# Changing a nanobody against an anti-sigma factor antagonist

The target is an anti-sigma factor antagonist from Flavobacteriales: MNLKFSTIIEGDCSIVMLSGKILSDGDIEGLSNHIDQLTNWKVIFDLSQLSHINSSGISVFVKTMTKCRINHGDLMITNPNKMISQLFEITKMNEVFTIQNSNEAALNQFK

The starting nanobody, numbered sequentially along its chain, is: QVQLVESGGGSVQAGGSLRLSCAASGYTFSKYEVAWFRQAPGKGDERVAVIITFVGVANYADSVKGRFTISQDNAKNTVYLQMNSLKPEDTALYYCASRPPKRGPGYYENWGQGTQVTVSS

Predicted structure:
């Protein structure tokens, strides 16, 4: 497993901190199971410690976004590194995801 | 001008199926979130299905999971809602809406007028 994740609750928001790499099917399955256990639908994926993501990981992010939106919330992405930001630009995921400069900015947008 | 038009509603007995269409004109919706809403008499709106058309990823309200399927045909600029195993509680005005996916909570920019679905027991 190349991915670690943890969640803190801030008001009615879940901040899911991702660290390491999203590379394998095991990483994807672990993240998906963790998301299924979340109890609120205003979700922040904090990528500040995430060094790599593959296309299957991006698909999980989009699936999470739709799950949040159908349940009257949303998914926001924070702190992608330069490589991940460039991947989002090349794949045009920067036109799909709401990306913020900090967890504070994302929390304020939920207010 | 941008327009969404629903079709395919009607009356059906419980257990039956219907397929709704949401056709867009005036824009291509390949970079949109498209949603189906329903409004039953005396109740608020419920978003029953959503699709991010760019990637074809969908999700559903718990009340319709396993029974309803949202799909798209980009060549026809149309999104569909296949409704199987219909129940009397599915009786509602069904309408579609669209918005750019990249913003957080917000309003839908385009709305259809809706198509009535009536399910008798």
């Amino acid at each position: 497993m190349n991915l670690k994740f943890s969640t803190i609750i801030e008001g009615d928001c879940s901040i899911v901190m991702l660290s390491g790499k999203i590379l394998s099917d095991g990483d994807i399955e672990g993240l998906s199971n963790h998301i299924d256990q979340l109890t609120n639908w205003k979700v922040i994926f904090d990528l500040s410690q995430l060094s790599h993501i593959n296309s299957s990981g991006i698909s999980v992010f989009v699936k999470t976004m739709t799950k949040c939106r159908i349940n009257h919330g949303d998914l926001m992405i924070t702190n992608p590194n330069k490589m991940i930001s460039q991947l989002f630009e090349i794949t045009k995921m920067n036109e799909v995801f709401t990306i913020q400069n900090s967890n504070e900015a994302a929390l304020n947008q939920f207010k | 001008q941008v327009q969404l038009v629903e079709s395919g509603g009607g009356s059906v007995q419980a257990g039956g199926s219907l397929r709704l269409s949401c056709a867009a004109s005036g824009y291509t919706f390949s970079k949109y979130e498209v949603a189906w809403f329903r409004q039953a008499p005396g109740k608020g709106d419920e978003r029953v299905a959503v699709i991010i058309t760019f990637v074809g990823v969908a999700n559903y309200a718990d009340s319709v999971k396993g029974r309803f399927t949202i799909s798209q045909d980009n060549a026809k600029n149309t999104v569909y809602l296949q409704m199987n195993s219909l129940k009397p509680e599915d009786t509602a005005l069904y309408y579609c809406a669209s918005r750019p996916p990249k913003r957080g909570p917000g309003y839908y920019e385009n709305w259809g007028q809706g198509t009535q679905v009536t399910v008798s027991s």

All structures and changes in binding described here are computed, not measured.

## 1. What does V50T do?

It is expected to hurt greatly. V50, in CDR2, rests against the target's T66 and I70, and with threonine the complex cannot be placed reliably. The two side chains are similar in size, so burying a hydroxyl against nonpolar I70 is the likely cost.

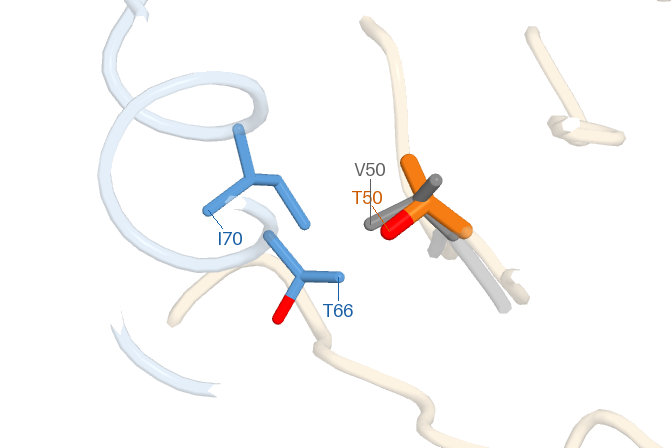
V50T beside target T66 and I70, with the old side chain gray, the new one orange and the target blue. These views use one predicted model apiece and draw its polar contacts as dashes; the text follows the consensus of the predictions, so the two can differ.

## 2. Does G106D matter?

Predicted binding hardly moves. Neither residue at this CDR3 position keeps a contact with the target. Nearby, the binder's K102 gains packing on target F97, and its P105 on G73, to no clear benefit. The starting design remains the parent sequence.

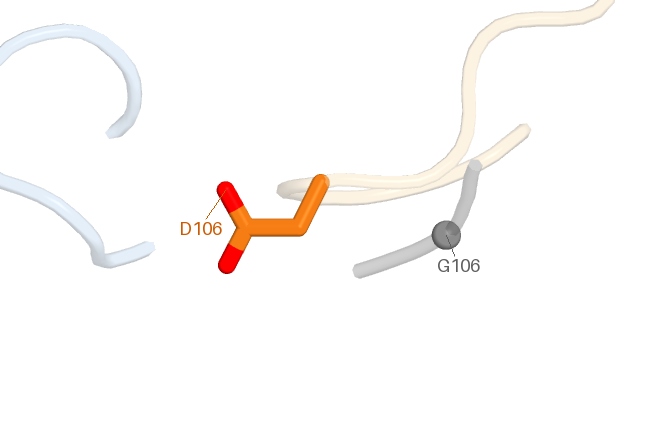
G106D, with the old binder overlaid on the new pose and no target residue close enough to draw.

## 3. What about N59R?

Predicted binding is far weaker. The binder's N59, in CDR2, hydrogen-bonds to target T66 and lies against T66 and K67. The arginine variant has no dependable pose; a long, positive side chain probably fits poorly beside K67.

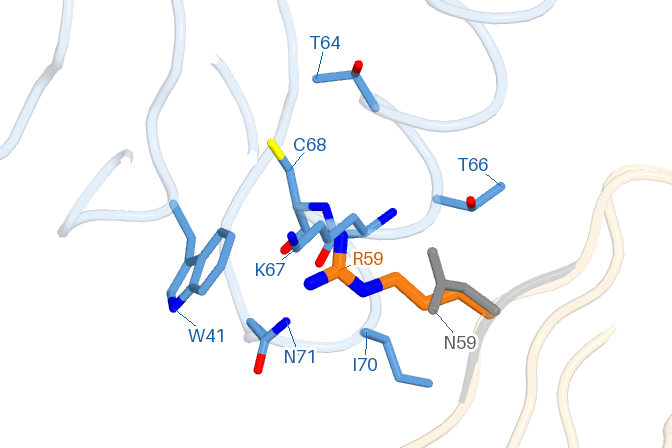
N59R overlaid on the parent's pose, near target T66, K67 and I70.

## 4. How do E33Y, V55P and R99K fare together?

This variant is expected to be a much weaker binder, and its position on the target is uncertain. Tyrosine cannot keep the salt bridge from E33, in CDR1, to target R69. Proline may distort CDR2 where V55 meets target V62 and M93, while R99K keeps a positive CDR3 charge that previously sat near R69. Any of them could be responsible.

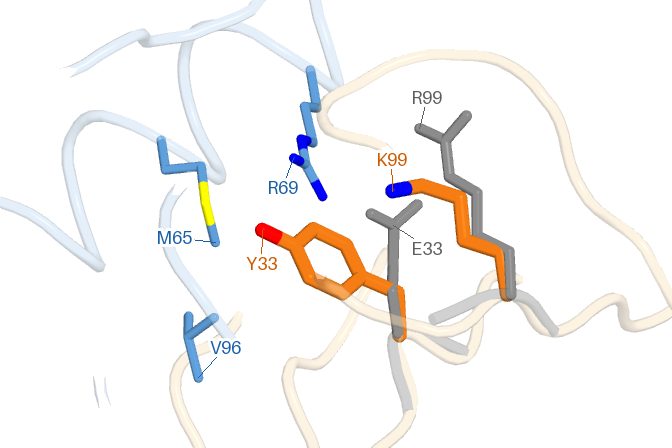
E33Y and R99K overlaid on the parent's pose, near target M65, R69 and V96.

## 5. What follows from F54L?

The change is predicted to strengthen binding. Leucine packs against target K92 and M93 as phenylalanine did, and the binder's I52 now also reaches target V96. The smaller hydrophobic side chain may let CDR2 settle closer. F54L joins the parent sequence.

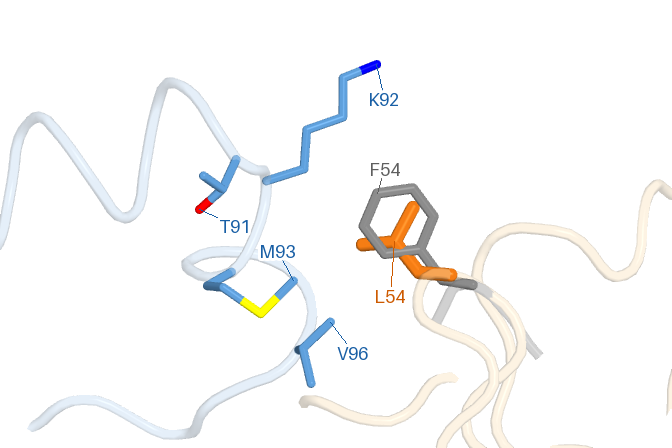
F54L among target T91, K92, M93 and V96.

## 6. How does N59S compare?

It is expected to help, and is carried forward. Serine keeps the hydrogen bond to target T66 and the packing on T66 and K67, and adds a hydrogen bond to the K67 backbone. A short polar side chain seems to suit this spot against the helix.

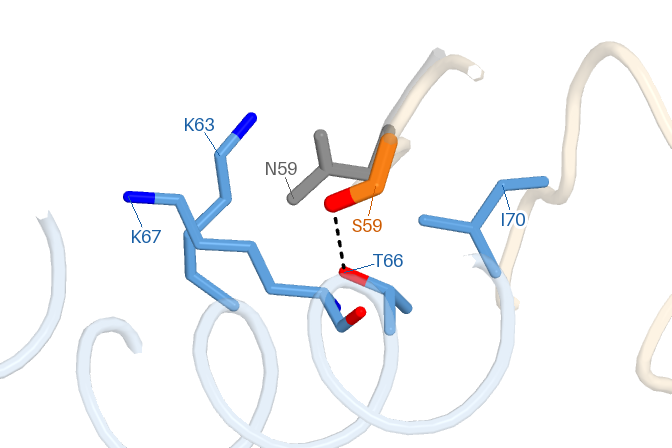
N59S beside target T66 and K67.

## 7. What comes of Y32K with P105G?

The pair is predicted to bind more tightly, and both changes stay. CDR1 position 32 has no lasting target contact before or after. In CDR3, P105 packed against target D74, which glycine only grazes. These contacts do not explain the gain, and neither change can be credited alone.

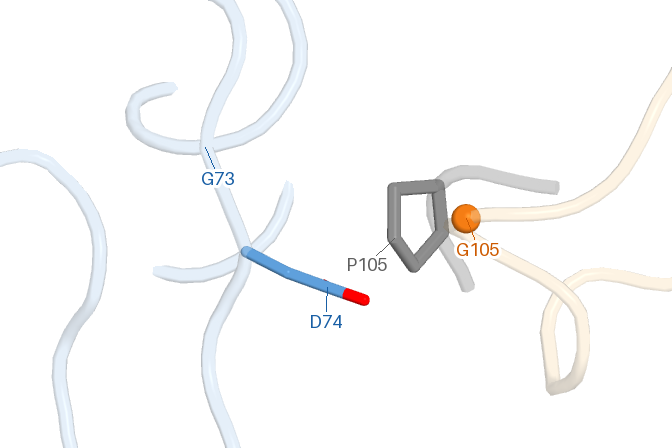
P105G near target G73 and D74.

## 8. Does G104L make a difference?

No real change in binding is predicted. G104, in CDR3, only brushes target R69 and D74, and leucine finds no stable partner. The binder's R47 gains packing on R69, while its K102 loses a backbone hydrogen bond to target T98. Glycine stays.

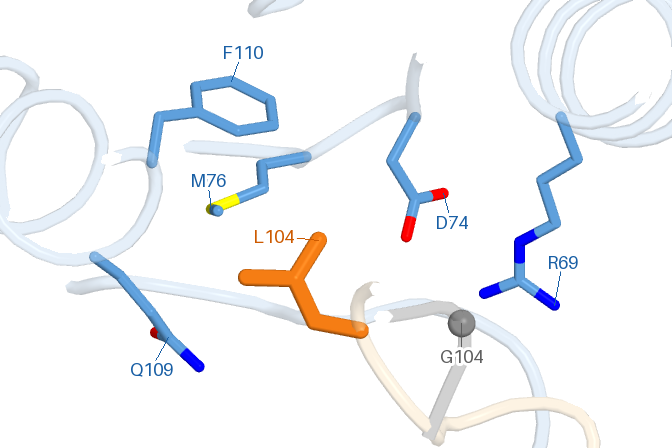
G104L near target R69, D74 and M76.

## 9. What happens with V50S, L54G and R99K?

They are predicted to weaken binding sharply, leaving no trustworthy pose. Serine puts a polar group where V50 met target T66 and I70, and glycine removes the side chain that covered K92 and M93. Lost hydrophobic packing is a plausible cause, though R99K cannot be cleared.

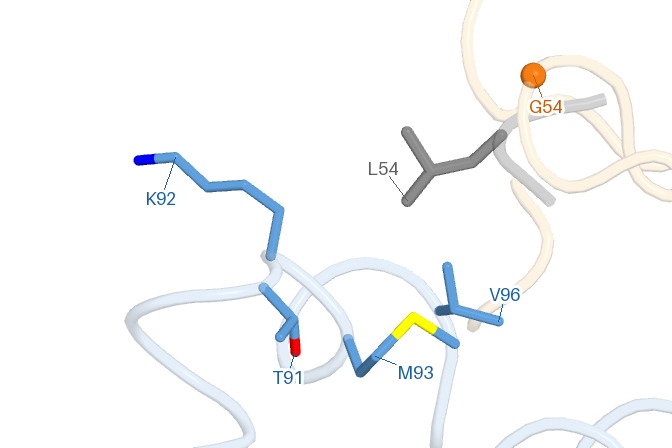
L54G near target K92, M93 and V96.

## 10. Where do V57L and S59F lead?

Predicted binding is much weaker, with no settled pose. Leucine reshapes the CDR2 side chain that lay on target V62 and K63. Phenylalanine is bulky and cannot form the hydrogen bonds serine made to T66 and K67. That loss is a likely culprit, but this step does not isolate it.

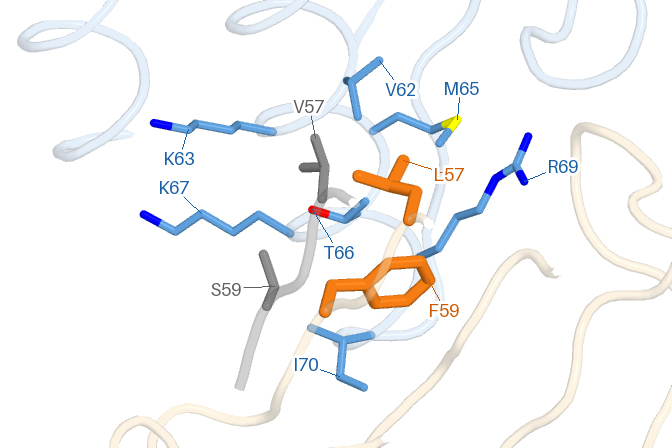
S59F and V57L near target V62, K63, T66 and K67.

## 11. What is the effect of K31T with G104L?

Binding is expected to stay about level, so neither is kept. Threonine gives up the salt bridge from K31, in CDR1, to target E95. L104 now packs on target M76, T98 and Q109, and the binder's K102 on V96. The gains and loss may cancel, or each may matter little.

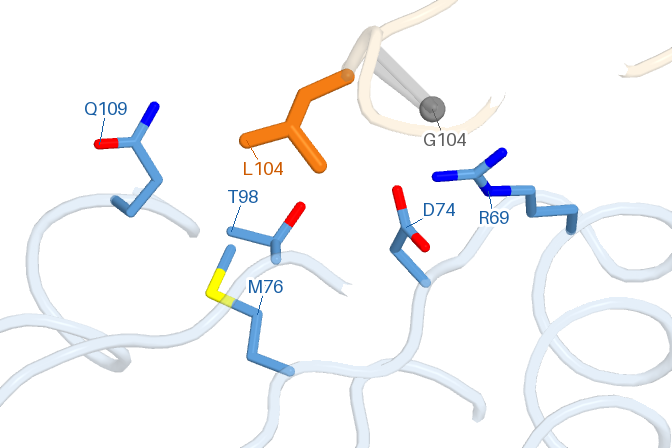
G104L beside target M76, T98 and Q109.

## 12. What does K102R bring?

Predicted binding is essentially unchanged, and lysine stays. Both residues pack on target E95 and hydrogen-bond to T98 through their own backbone. Arginine trades a hydrogen bond to the N94 backbone for backbone-to-backbone bonds with E95 and V96, apparently an even exchange.

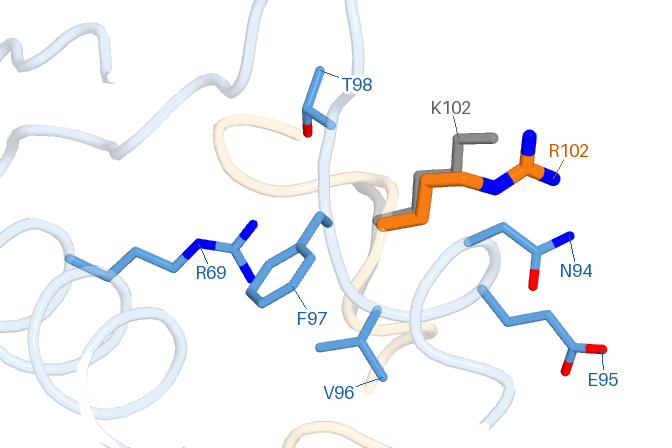
K102R beside target N94, E95, V96 and T98.

## 13. How do L54I, S59I and G105A turn out?

Together they are expected to hurt badly, and no convincing pose emerges. Isoleucine at 59 cannot reproduce serine's hydrogen bonds to target T66 and K67, which may explain the result. However, L54I also alters the shape that met K92 and M93, and G105A restricts CDR3 near D74.

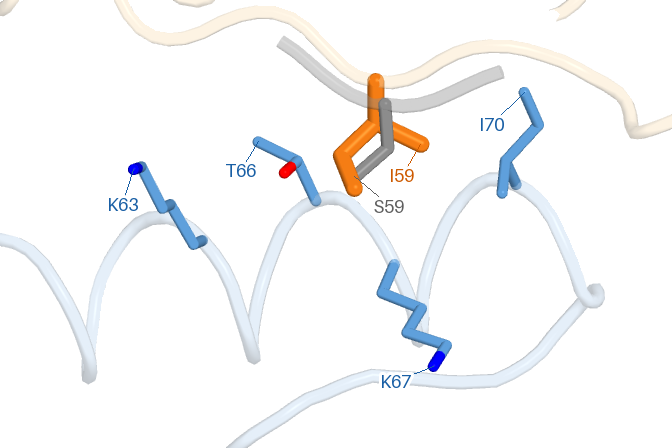
S59I near target K63, T66, K67 and I70.

## 14. Does V57T shift anything?

It is predicted to bind about as well as the parent sequence, which stands. Threonine packs on target V62 and K63 just as valine did. This swap was costly at position 50, so position 57 may be more exposed to water.

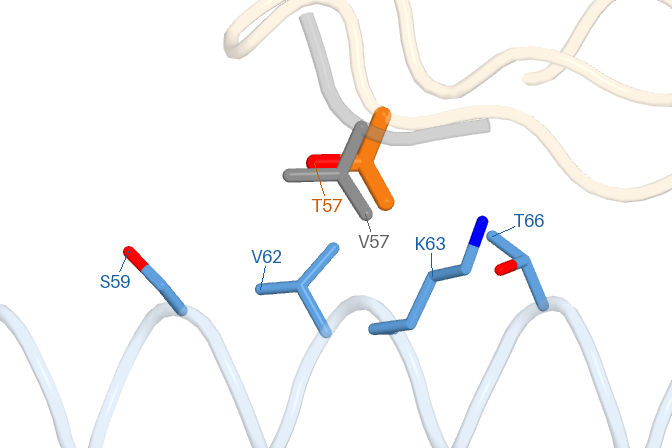
V57T beside target V62 and K63.

## 15. What results from K31N, V57I and G106D?

The variant is expected to be a stronger binder and becomes the parent sequence. N31 replaces the salt bridge to target E95 with a hydrogen bond. I57 keeps V62 and K63 and reaches the target's own S59, while D106 has no persistent contact. The wider packing is a plausible contributor, though V57I is not tested alone.

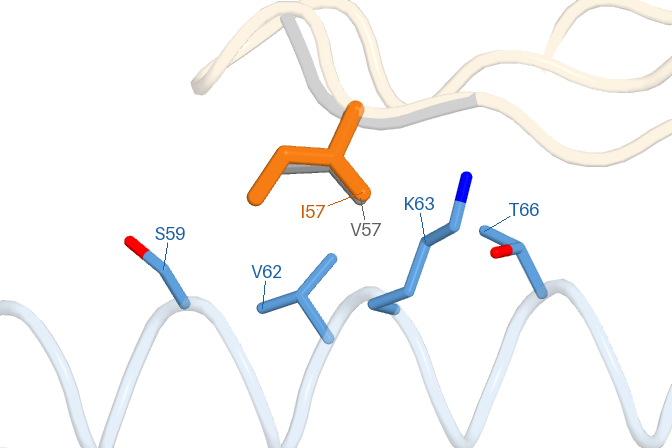
V57I beside target S59, V62 and K63.

## 16. What does N31T change?

Predicted binding holds steady, and asparagine stays. Threonine loses the hydrogen bond to target E95, while the binder's K102 gains a backbone-to-backbone bond with V96. As in step 11, contact between position 31 and E95 looks dispensable.

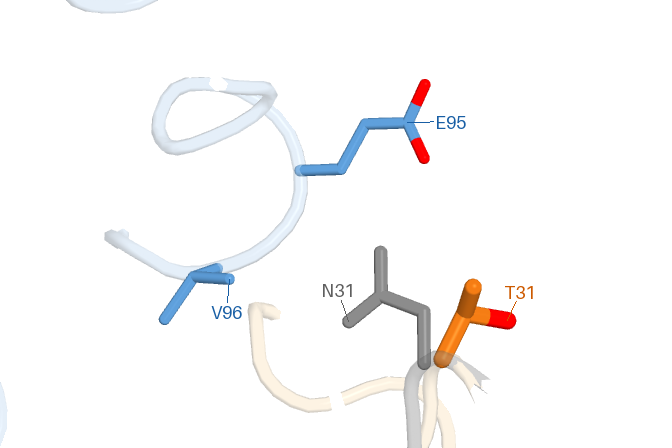
N31T near target E95 and V96.

## 17. How does G104L behave in this parent sequence?

Again it is expected neither to help nor to hurt, and is left out. Leucine packs on target M76 and Q109. The binder's K102 gains packing on target V96 and F97 but loses its backbone hydrogen bond to T98. Extra contact here seems to bring no net reward.

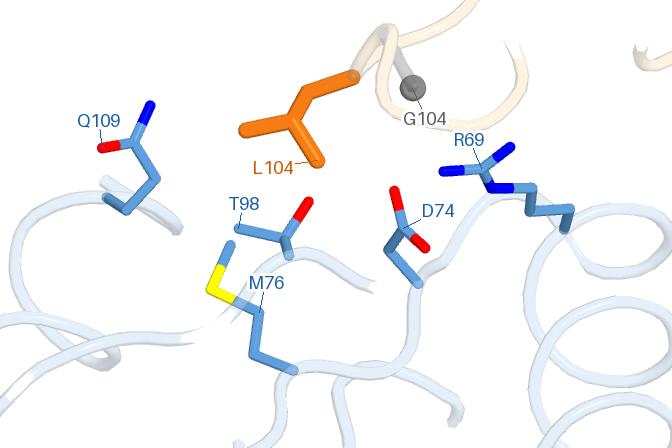
G104L near target M76, T98 and Q109.

## 18. What do V50W, A58V and R99G add up to?

They are predicted to bind far more weakly, without a reliable pose. Tryptophan may be too large for V50's place against target T66 and I70. A58V could disturb the CDR2 backbone's hydrogen bond to target K63. R99G removes a like charge near R69 but may loosen CDR3. Their effects cannot be separated.

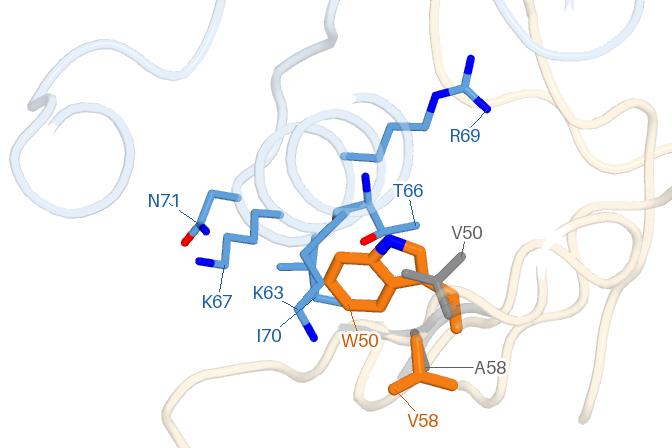
V50W and A58V overlaid on the parent's pose, near target K63, T66 and I70.

## What does this target want from a binder?

The best design comes from step 15 and carries K31N, Y32K, F54L, V57I, N59S, P105G and G106D. It has a confidently modelled interface and is predicted to bind far more tightly than the start.

Its sequence is: QVQLVESGGGSVQAGGSLRLSCAASGYTFSNKEVAWFRQAPGKGDERVAVIITLVGIASYADSVKGRFTISQDNAKNTVYLQMNSLKPEDTALYYCASRPPKRGGDYYENWGQGTQVTVSS

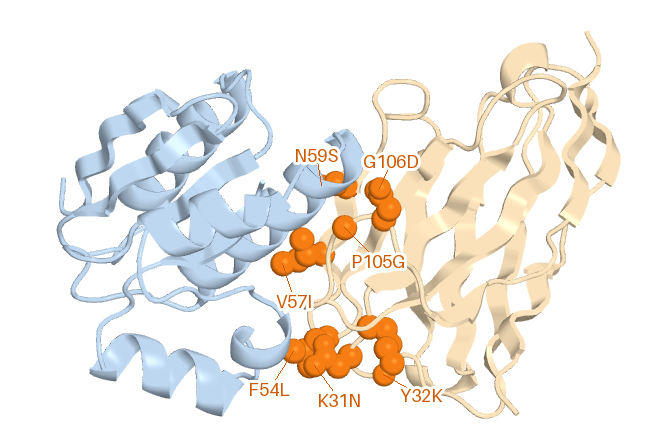
The final complex, with the target pale blue, the binder pale orange and the side chains that differ from the start as orange spheres.

The predictions favor a binder whose CDR2 lays medium-sized hydrophobic side chains along the target's helix from S59 to I70 and the nearby K92, M93 and V96. That means valine at 50, leucine rather than phenylalanine at 54, and isoleucine at 57, although 57 also tolerates threonine. The binder's I52 and V55 complete the patch. Position 59 does best with serine, small and able to hydrogen-bond to target T66 and K67.

Around this core, the modelled complex retains the binder's E33 salt bridge to target R69, framework R47 against R69 and I70, and the A58 backbone bond to K63. In CDR3, P101 meets target R69 and V96, and lysine or arginine at 102 lies along E95. Binder positions 31, 104 and 106 look permissive.

The predictions argue most directly against threonine at 50 and arginine at 59. Combined changes also cast suspicion on serine or tryptophan at 50, hydrophobic residues at 59, and removing the side chain at 54 or the negative charge at 33.